Minibinder mutants against a DUF503 domain-containing protein

The target is a bacterial DUF503 domain-containing protein.

Target sequence: MLVAVLIAELLFPDAASLKDKRRRLSGLVARIRANYPVSVAEVGGQDLWQRGTVGAALVTTDGRLARSMLDRIAGGIGRDGEVELLSSRVEFFYPEGSETE

Starting binder sequence: DKKSKKKAEAILSLDKKGSLVVVAMDYDPEEETEEEFMKRLNKVAEEVLKAVKEGDDEKAKKIAKENGAIAFIKNN

The two are predicted to dock like this:
């Protein structure tokens, strides 16, 4: 068992207010939750108008499948022009005692 | 496998210093709805994150363990 995590740094082009940015971010988060079996939320940049950080996490036994899924999430972020992906990274965590069971 | 029917979920948080906090927990969907479980997991994650913000990673991991969860912390 492992936990796979995506950290995505986002740009919100032409966001005119914090409210506008949060509306766009909520839409993105809802779309990811609806299409992928991940826990997703804004994890940084909450006070910025045109920047934000989104994190997605899932528990899995297949790191290759999880990496593929997280890569698809990242690749889909900029599809509607309201949000752009500036950078992303994927990290893996292994529970202590997660041996051969 | 006795645990094959359980489900596991994780919540992710990032603090202002760039420390990554992940809380993972499992539950039995026959005993608890997903909505009930997510409320419980979110409460545990809030307490874990509070301890991490206080700089006490051992307390954070203990809080998680006492609630049937595992906390992963990667400090900057």
């Amino acid at each position: 068992m492992l936990v796979a995590v995506l950290i995505a740094e986002l740009l919100f082009p032409d966001a005119a207010s914090l409210k506008d940015k949060r509306r766009r971010l909520s839409g993105l988060v809802a779309r990811i939750r609806a299409n992928y079996p991940v826990s997703v939320a804004e994890v940084g940049g909450q006070d910025l108008w045109q920047r934000g950080t989104v994190g997605a996490a899932l528990v899995t036994t297949d790191g290759r499948l999880a990496r593929s899924m997280l890569d698809r999430i990242a690749g889909g972020i900029g599809r509607d022009g309201e949000v752009e992906l500036l950078s992303s990274r994927v990290e893996f965590f292994y529970p202590e005692g997660s041996e051969t069971e | 496998d006795k645990k094959s029917k359980k489900k596991a979920e994780a919540i992710l948080s990032l603090d202002k210093k760039g420390s990554l906090v992940v809380v993972a927990m499992d539950y039995d969907p026959e005993e608890e709805t997903e909505e009930e479980f997510m409320k419980r997991l979110n409460k545990v994650a809030e307490e874990v994150l509070k301890a991490v913000k206080e700089g006490d990673d051992e307390k954070a991991k203990k809080i998680a363990k006492e609630n049937g969860a595992i906390a992963f912390i990667k400090n900057n």

All structures and outcomes below are computed, so they are plausible predictions that no measurement has verified.

Mutant 1. A10V is predicted to bind better than the starting design and becomes the parent. Ala10, in the binder's first strand, makes a backbone hydrogen bond to target Ser39. Valine keeps that bond and adds contacts with target Val3 and Ala57, probably filling a small hydrophobic space. Nearby, binder Glu9 gains a hydrogen bond to target Ser39, and binder Leu12 reaches target Ala57.

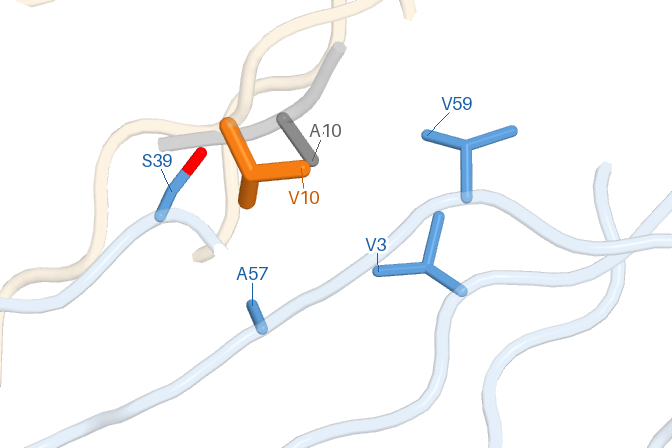
A10V, with the old side chain in gray, the new one in orange, and target Val3, Ser39, Ala57 and Val59 in blue. The close-ups each come from a single predicted structure, whose polar contacts are dashed; the text goes by what most predictions agree on, which may be fewer bonds.

Mutant 2. With L12A, predicted affinity is lower, and the parent stays. Binder Leu12 extends from the first strand over target Val5, Gly55, Ala56 and Ala57, whereas alanine only grazes target Ile7 and Val43. Binder Leu20 picks up target Ile7 and Glu91, but in this parent that apparently does not repay the lost hydrophobic contact.

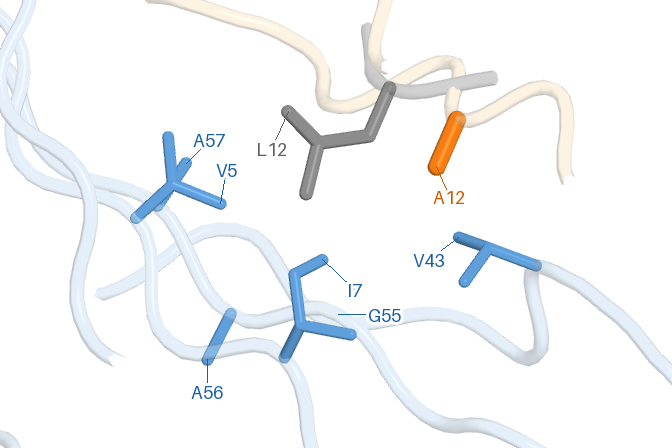
L12A beside target Val5, Ile7, Val43, Gly55, Ala56 and Ala57.

Mutant 3. V10W, L12I and F72L together come out far behind in the prediction. In the parent, Val10 and Leu12 lie around target Ala57, and Phe72 in the third strand meets target Val3, Phe93, Tyr94 and Pro95. The mutant cannot be placed reliably on the target. Tryptophan may be too large for position 10, but its effect is not separable from the other edits.

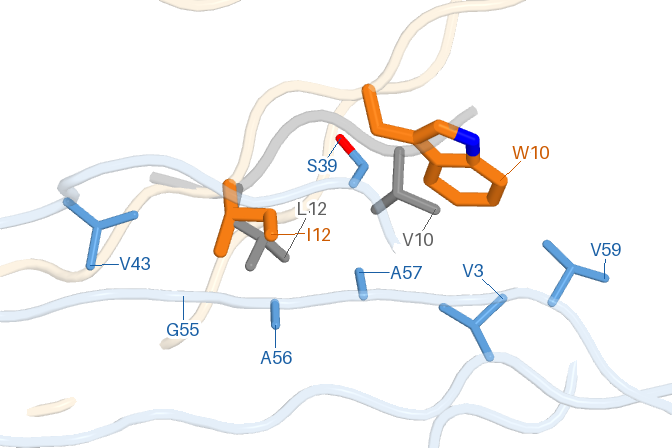
V10W and L12I with target Val3, Ser39, Val43, Ala57 and Val59.

Mutant 4. L14A is predicted to be deleterious and is not kept. Both leucine and alanine touch target Val43 from this first-strand position, and binder Leu12 now joins them there. The losses lie further along the strand, where binder Val10 gives up its contact with target Val3 and its backbone hydrogen bond to target Ser39. A longer side chain at 14 may help seat the whole strand.

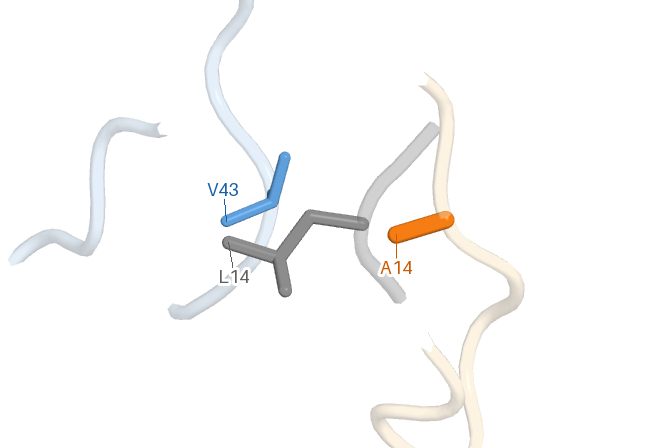
L14A next to target Val43, with the old binder laid onto the new pose.

Mutant 5. L20V is expected to be a much weaker binder than the parent. Leu20, in the binder's second strand, rests against target Phe93, and with valine no dependable binding arrangement emerges. Valine is also hydrophobic, but it is shorter and branches next to the backbone, so it may fail to reach the aromatic ring.

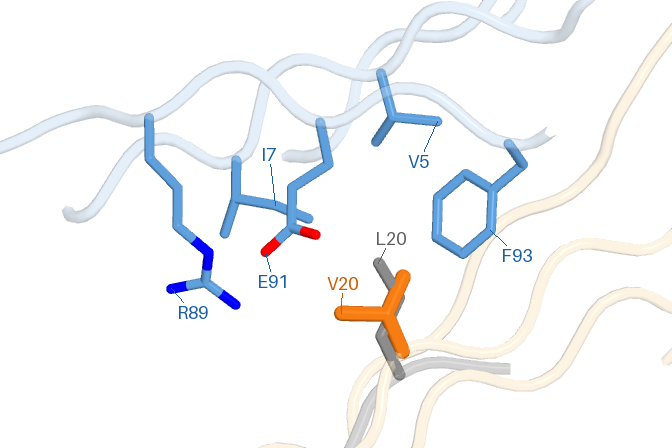
L20V among target Val5, Ile7, Arg89, Glu91 and Phe93.

Mutant 6. A8E is predicted to bind worse, so the parent stands. Ala8, in the binder's first strand, sits against target Val59, and glutamate keeps that contact. The contacts alone therefore do not explain the result. One possibility is the cost of holding a charged group beside a nonpolar side chain.

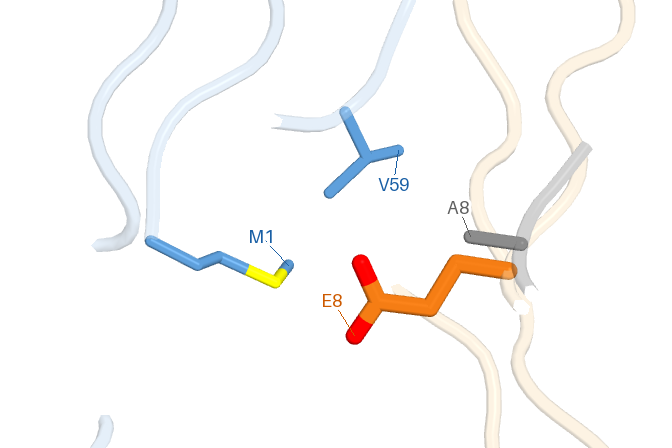
A8E beside target Met1 and Val59.

Mutant 7. S13L gives a far lower predicted affinity. Binder Ser13 has no persistent contact with the target, and the mutant's placement is uncertain, so the contacts offer no explanation. Side chains alternate sides along a strand, and position 13 probably faces away from the surface that 12 and 14 touch. The effect could be on the binder's own fold.

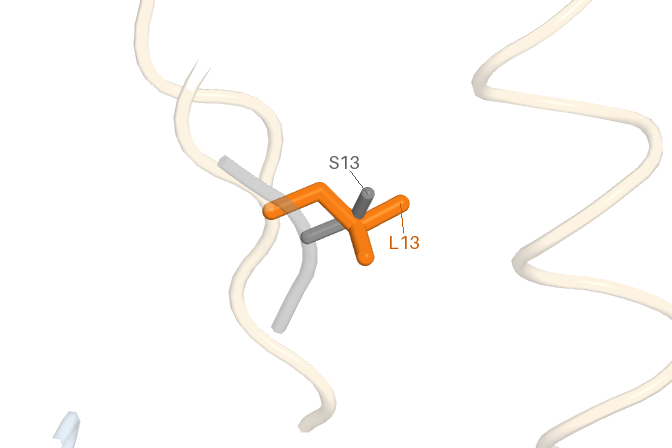
S13L, with no target residue close enough to be drawn.

Mutant 8. L14V comes out far behind the parent in the prediction. Binder Leu14 contacts target Val43, while the valine mutant has no trustworthy pose to compare. The setback exceeds that of alanine, so lost size cannot be the whole reason. Branching next to the backbone may fit poorly here.

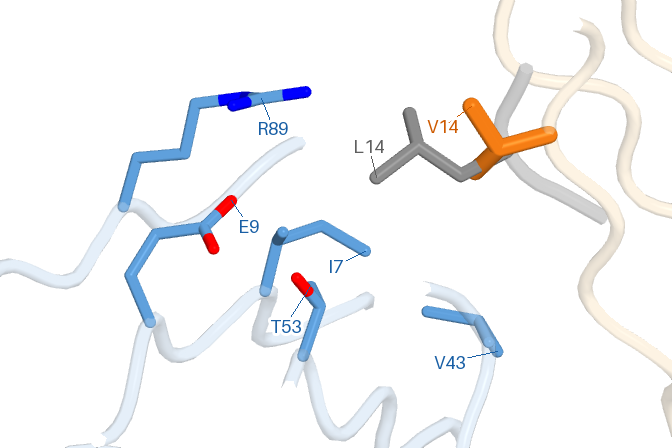
L14V laid onto the earlier design's pose, with target Ile7, Glu9, Val43, Thr53 and Arg89.

Mutant 9. V10P is predicted to be strongly deleterious. Binder Val10 touches target Val3 and Ala57 and hydrogen-bonds through its backbone to target Ser39. With proline, the complex is no longer well defined. Proline lacks an amide hydrogen and restricts the backbone, which likely disturbs both the strand and its hydrogen bonding to the target.

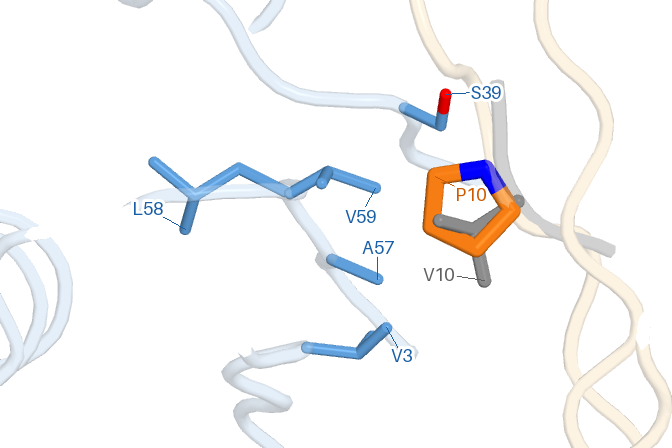
V10P with target Val3, Ser39, Ala57, Leu58 and Val59.

Mutant 10. F72I is predicted to be about neutral, and the parent keeps Phe72. The binder's ring spans target Val3, Phe93, Tyr94 and Pro95, while isoleucine retains only target Phe93. This suggests that a hydrophobic contact with Phe93 supplies much of what the position offers, and that the contacts with the adjoining target loop matter less.

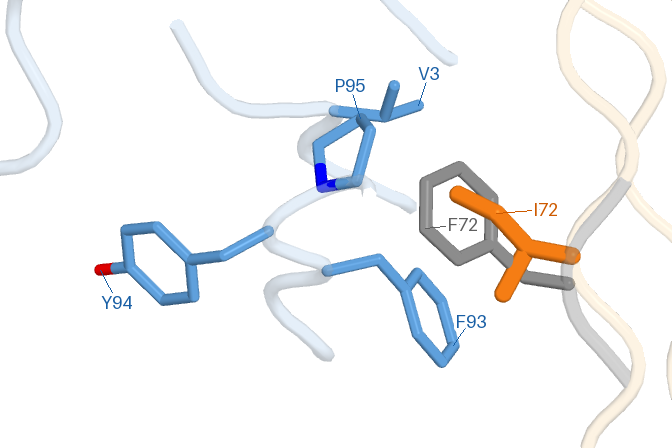
F72I against target Val3, Phe93, Tyr94 and Pro95.

Mutant 11. E9S, V10Y and K74N in combination are predicted to bind much worse. In the parent, Glu9 and Val10 hydrogen-bond to target Ser39, and third-strand Lys74 lies against target Phe93 while forming a salt bridge with target Glu91. The mutant yields no reliable contacts. Neutral asparagine cannot form that bridge and tyrosine may crowd position 10, but neither is tested alone.

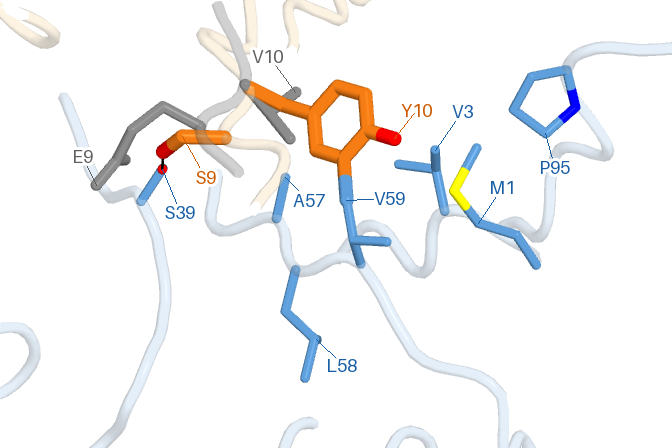
E9S and V10Y near target Met1, Val3, Ser39, Ala57 and Val59.

Mutant 12. For K2W, V10N and L12I, predicted affinity is far lower. Binder Lys2 sits in a loop with no lasting target contact, while Val10 and Leu12 cover the target's nonpolar patch of Val3, Val5 and Ala57. How the mutant would dock is unclear. A polar asparagine may suit that patch poorly, though any of the edits could contribute.

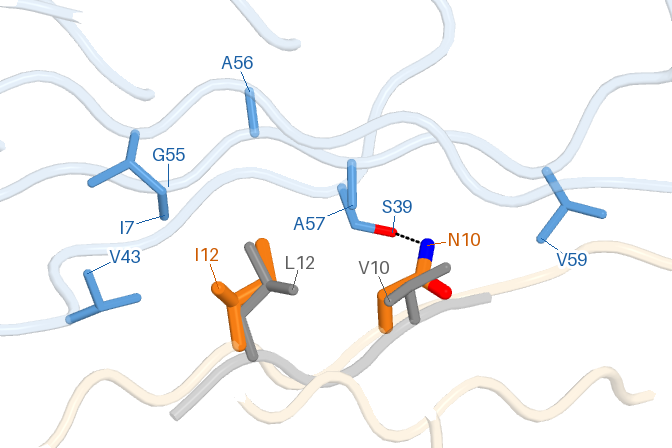
V10N and L12I with target Ile7, Ser39, Val43, Ala57 and Val59.

Mutant 13. L12Y, L14V and G18P fall far behind in the prediction. The binder shifts, and none of the edited residues holds a steady contact. Gone are Leu12's contacts around target Ala57, Leu14's with target Val43 and Gly18's faint one with target Arg89. Binder Ala8, Glu9 and Val10 also lose target Val59, Ser39 and Val3, respectively. L14V is strongly unfavorable alone and might suffice to explain this.

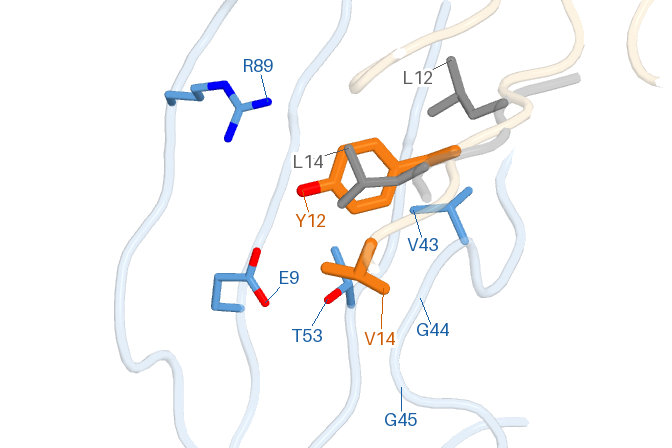
L12Y and L14V near target Glu9, Val43, Thr53 and Arg89, with the old binder laid onto the new pose.

Mutant 14. V10A, L14V and A71V are expected to make a far weaker binder. The parent's Val10 meets target Val3 and Ala57, its Leu14 meets target Val43, and its third-strand Ala71 has no regular partner on the target. No credible pose is found for the mutant. Mutants 1 and 8 already count against the first two edits, so little can be learned about A71V.

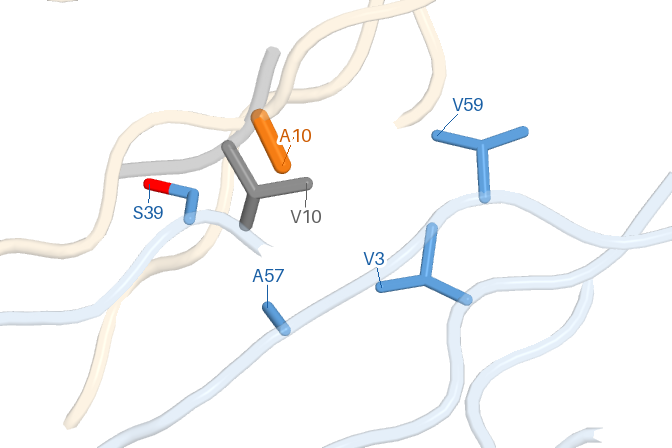
V10A beside target Val3, Ser39, Ala57 and Val59.

Mutant 15. A8W, V10A and L12A come out far ahead in the prediction, and all three pass into the new parent. Binder Trp8 keeps target Val59 and extends to target Met1. Ala10 retains the backbone hydrogen bond to target Ser39 without valine's side-chain contacts, Ala12 only brushes target Val5 and Val43, and binder Glu9 loses its bond to Ser39. In the binder's second strand, Leu20 gains target Ile7 and Glu91, and Val22 gains target Val5. Each alanine is unfavorable alone (mutants 1 and 2), but beside the large ring they may let the sheet settle differently. A8W is not tested alone, so the gain belongs to the combination.

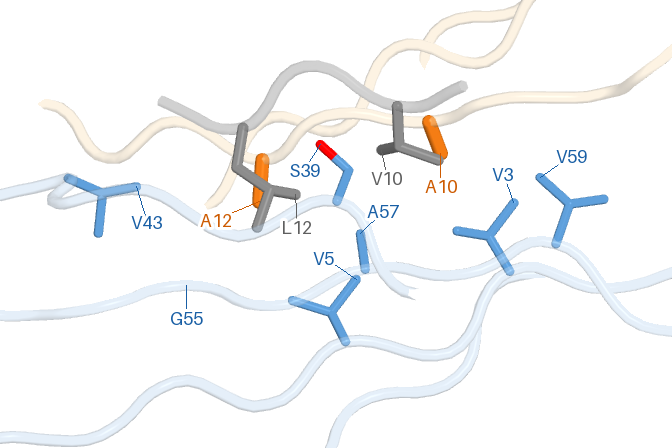
V10A and L12A with target Val3, Val5, Ser39, Val43, Ala57 and Val59.

Mutant 16. L14M has a higher predicted affinity than this parent and is carried forward. Binder Leu14 here touches target Val43 and Thr53. Methionine keeps Val43 and exchanges Thr53 for target Ile7. Its long, flexible chain probably reaches this more hydrophobic partner more easily, which fits the poorer showing of the shorter alanine and valine.

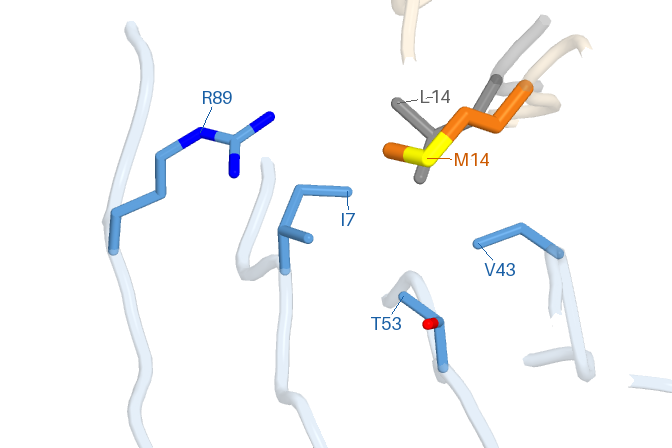
L14M among target Ile7, Val43, Thr53 and Arg89.

Mutant 17. A10Y, L20W and K74L are together predicted to be highly deleterious, and the parent is unchanged. Its Ala10 sits against target Val3 while bonding to target Ser39, its Leu20 covers target Ile7, Glu91 and Phe93, and its Lys74 pairs with Glu91. The mutant has no convincing docked structure. The larger rings may overfill the interface, and leucine cannot keep the salt bridge, but the share of each is unknown.

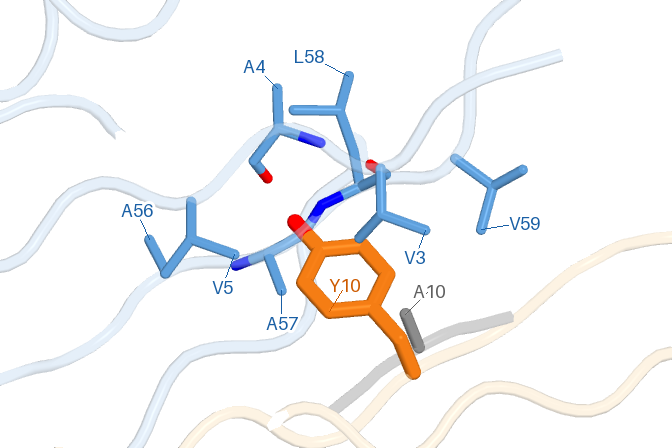
A10Y laid onto the earlier design's pose, with target Val3, Val5, Ala57 and Val59.

Mutant 18. A24W is predicted to bind far worse. Ala24, in the binder's second strand, makes only glancing contact with target Val3, and with tryptophan the binder's position becomes uncertain. A light contact need not mean spare room, and the indole ring may be too bulky to fit between the two proteins.

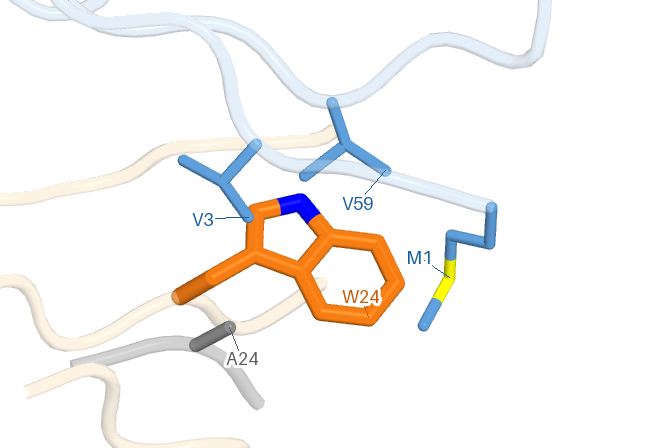
A24W near target Met1, Val3 and Val59.

Mutant 19. With E9D, L20A and V22Y, predicted affinity is much lower. The parent's Glu9 only skims target Ser39 and Val59, but its Leu20 and Val22 together cover target Val3, Val5, Ile7, Glu91 and Phe93. The mutant's pose is too uncertain to interpret. Shortening position 20 echoes L20V, and tyrosine may crowd position 22, although the edits cannot be judged separately.

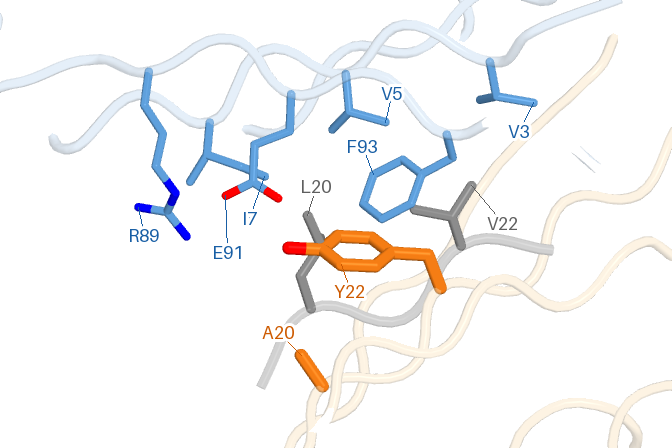
L20A and V22Y with target Val3, Val5, Ile7, Arg89, Glu91 and Phe93.

The best design overall is mutant 16, which is predicted to bind far better than the start and has a confidently modelled interface. It differs from the start by A8W, L12A and L14M, with position 10 back at alanine.

Final binder sequence: DKKSKKKWEAIASMDKKGSLVVVAMDYDPEEETEEEFMKRLNKVAEEVLKAVKEGDDEKAKKIAKENGAIAFIKNN

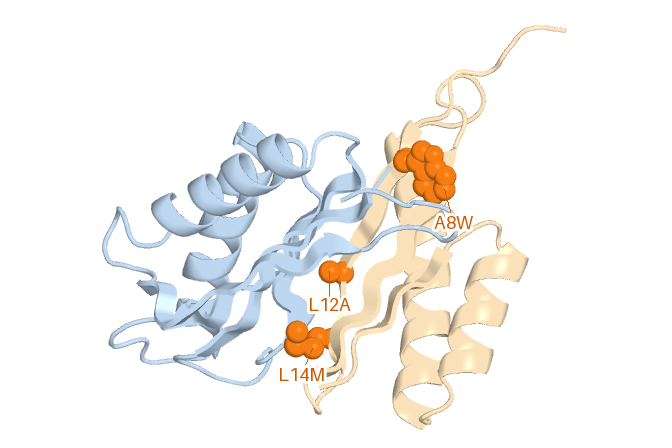
The whole final complex, with the target in pale blue, the binder in pale orange and the side chains that differ from the start as orange spheres.

Against this target, the predictions favor a mostly hydrophobic sheet with side chains closely matched in size to the target's strands. On the binder's first strand, they favor Trp8 against target Met1 and Val59, combined with alanines at 10 and 12. Without that combination, valine at 10 and leucine at 12 do better than alanine. In both settings, a small nonpolar residue at 10 holds the backbone hydrogen bond to target Ser39. Position 14 prefers a long hydrophobic side chain, with methionine the best tried, against target Ile7 and Val43.

On the other strands, the favored design keeps aliphatic Leu20 and Val22 over target Val3, Val5, Ile7 and Phe93. Binder position 72 accepts phenylalanine or isoleucine against target Phe93, and binder Lys74 supplies a salt bridge to target Glu91. Neither Val22 nor Lys74 is varied alone, so their importance is inferred mainly from their contacts.

The predictions disfavor glutamate at binder position 8, proline at 10, leucine at 13, alanine or valine at 14, valine at 20 and tryptophan at 24. Aromatic residues or asparagine at 10 also look unfavorable, though that evidence comes only from combined edits.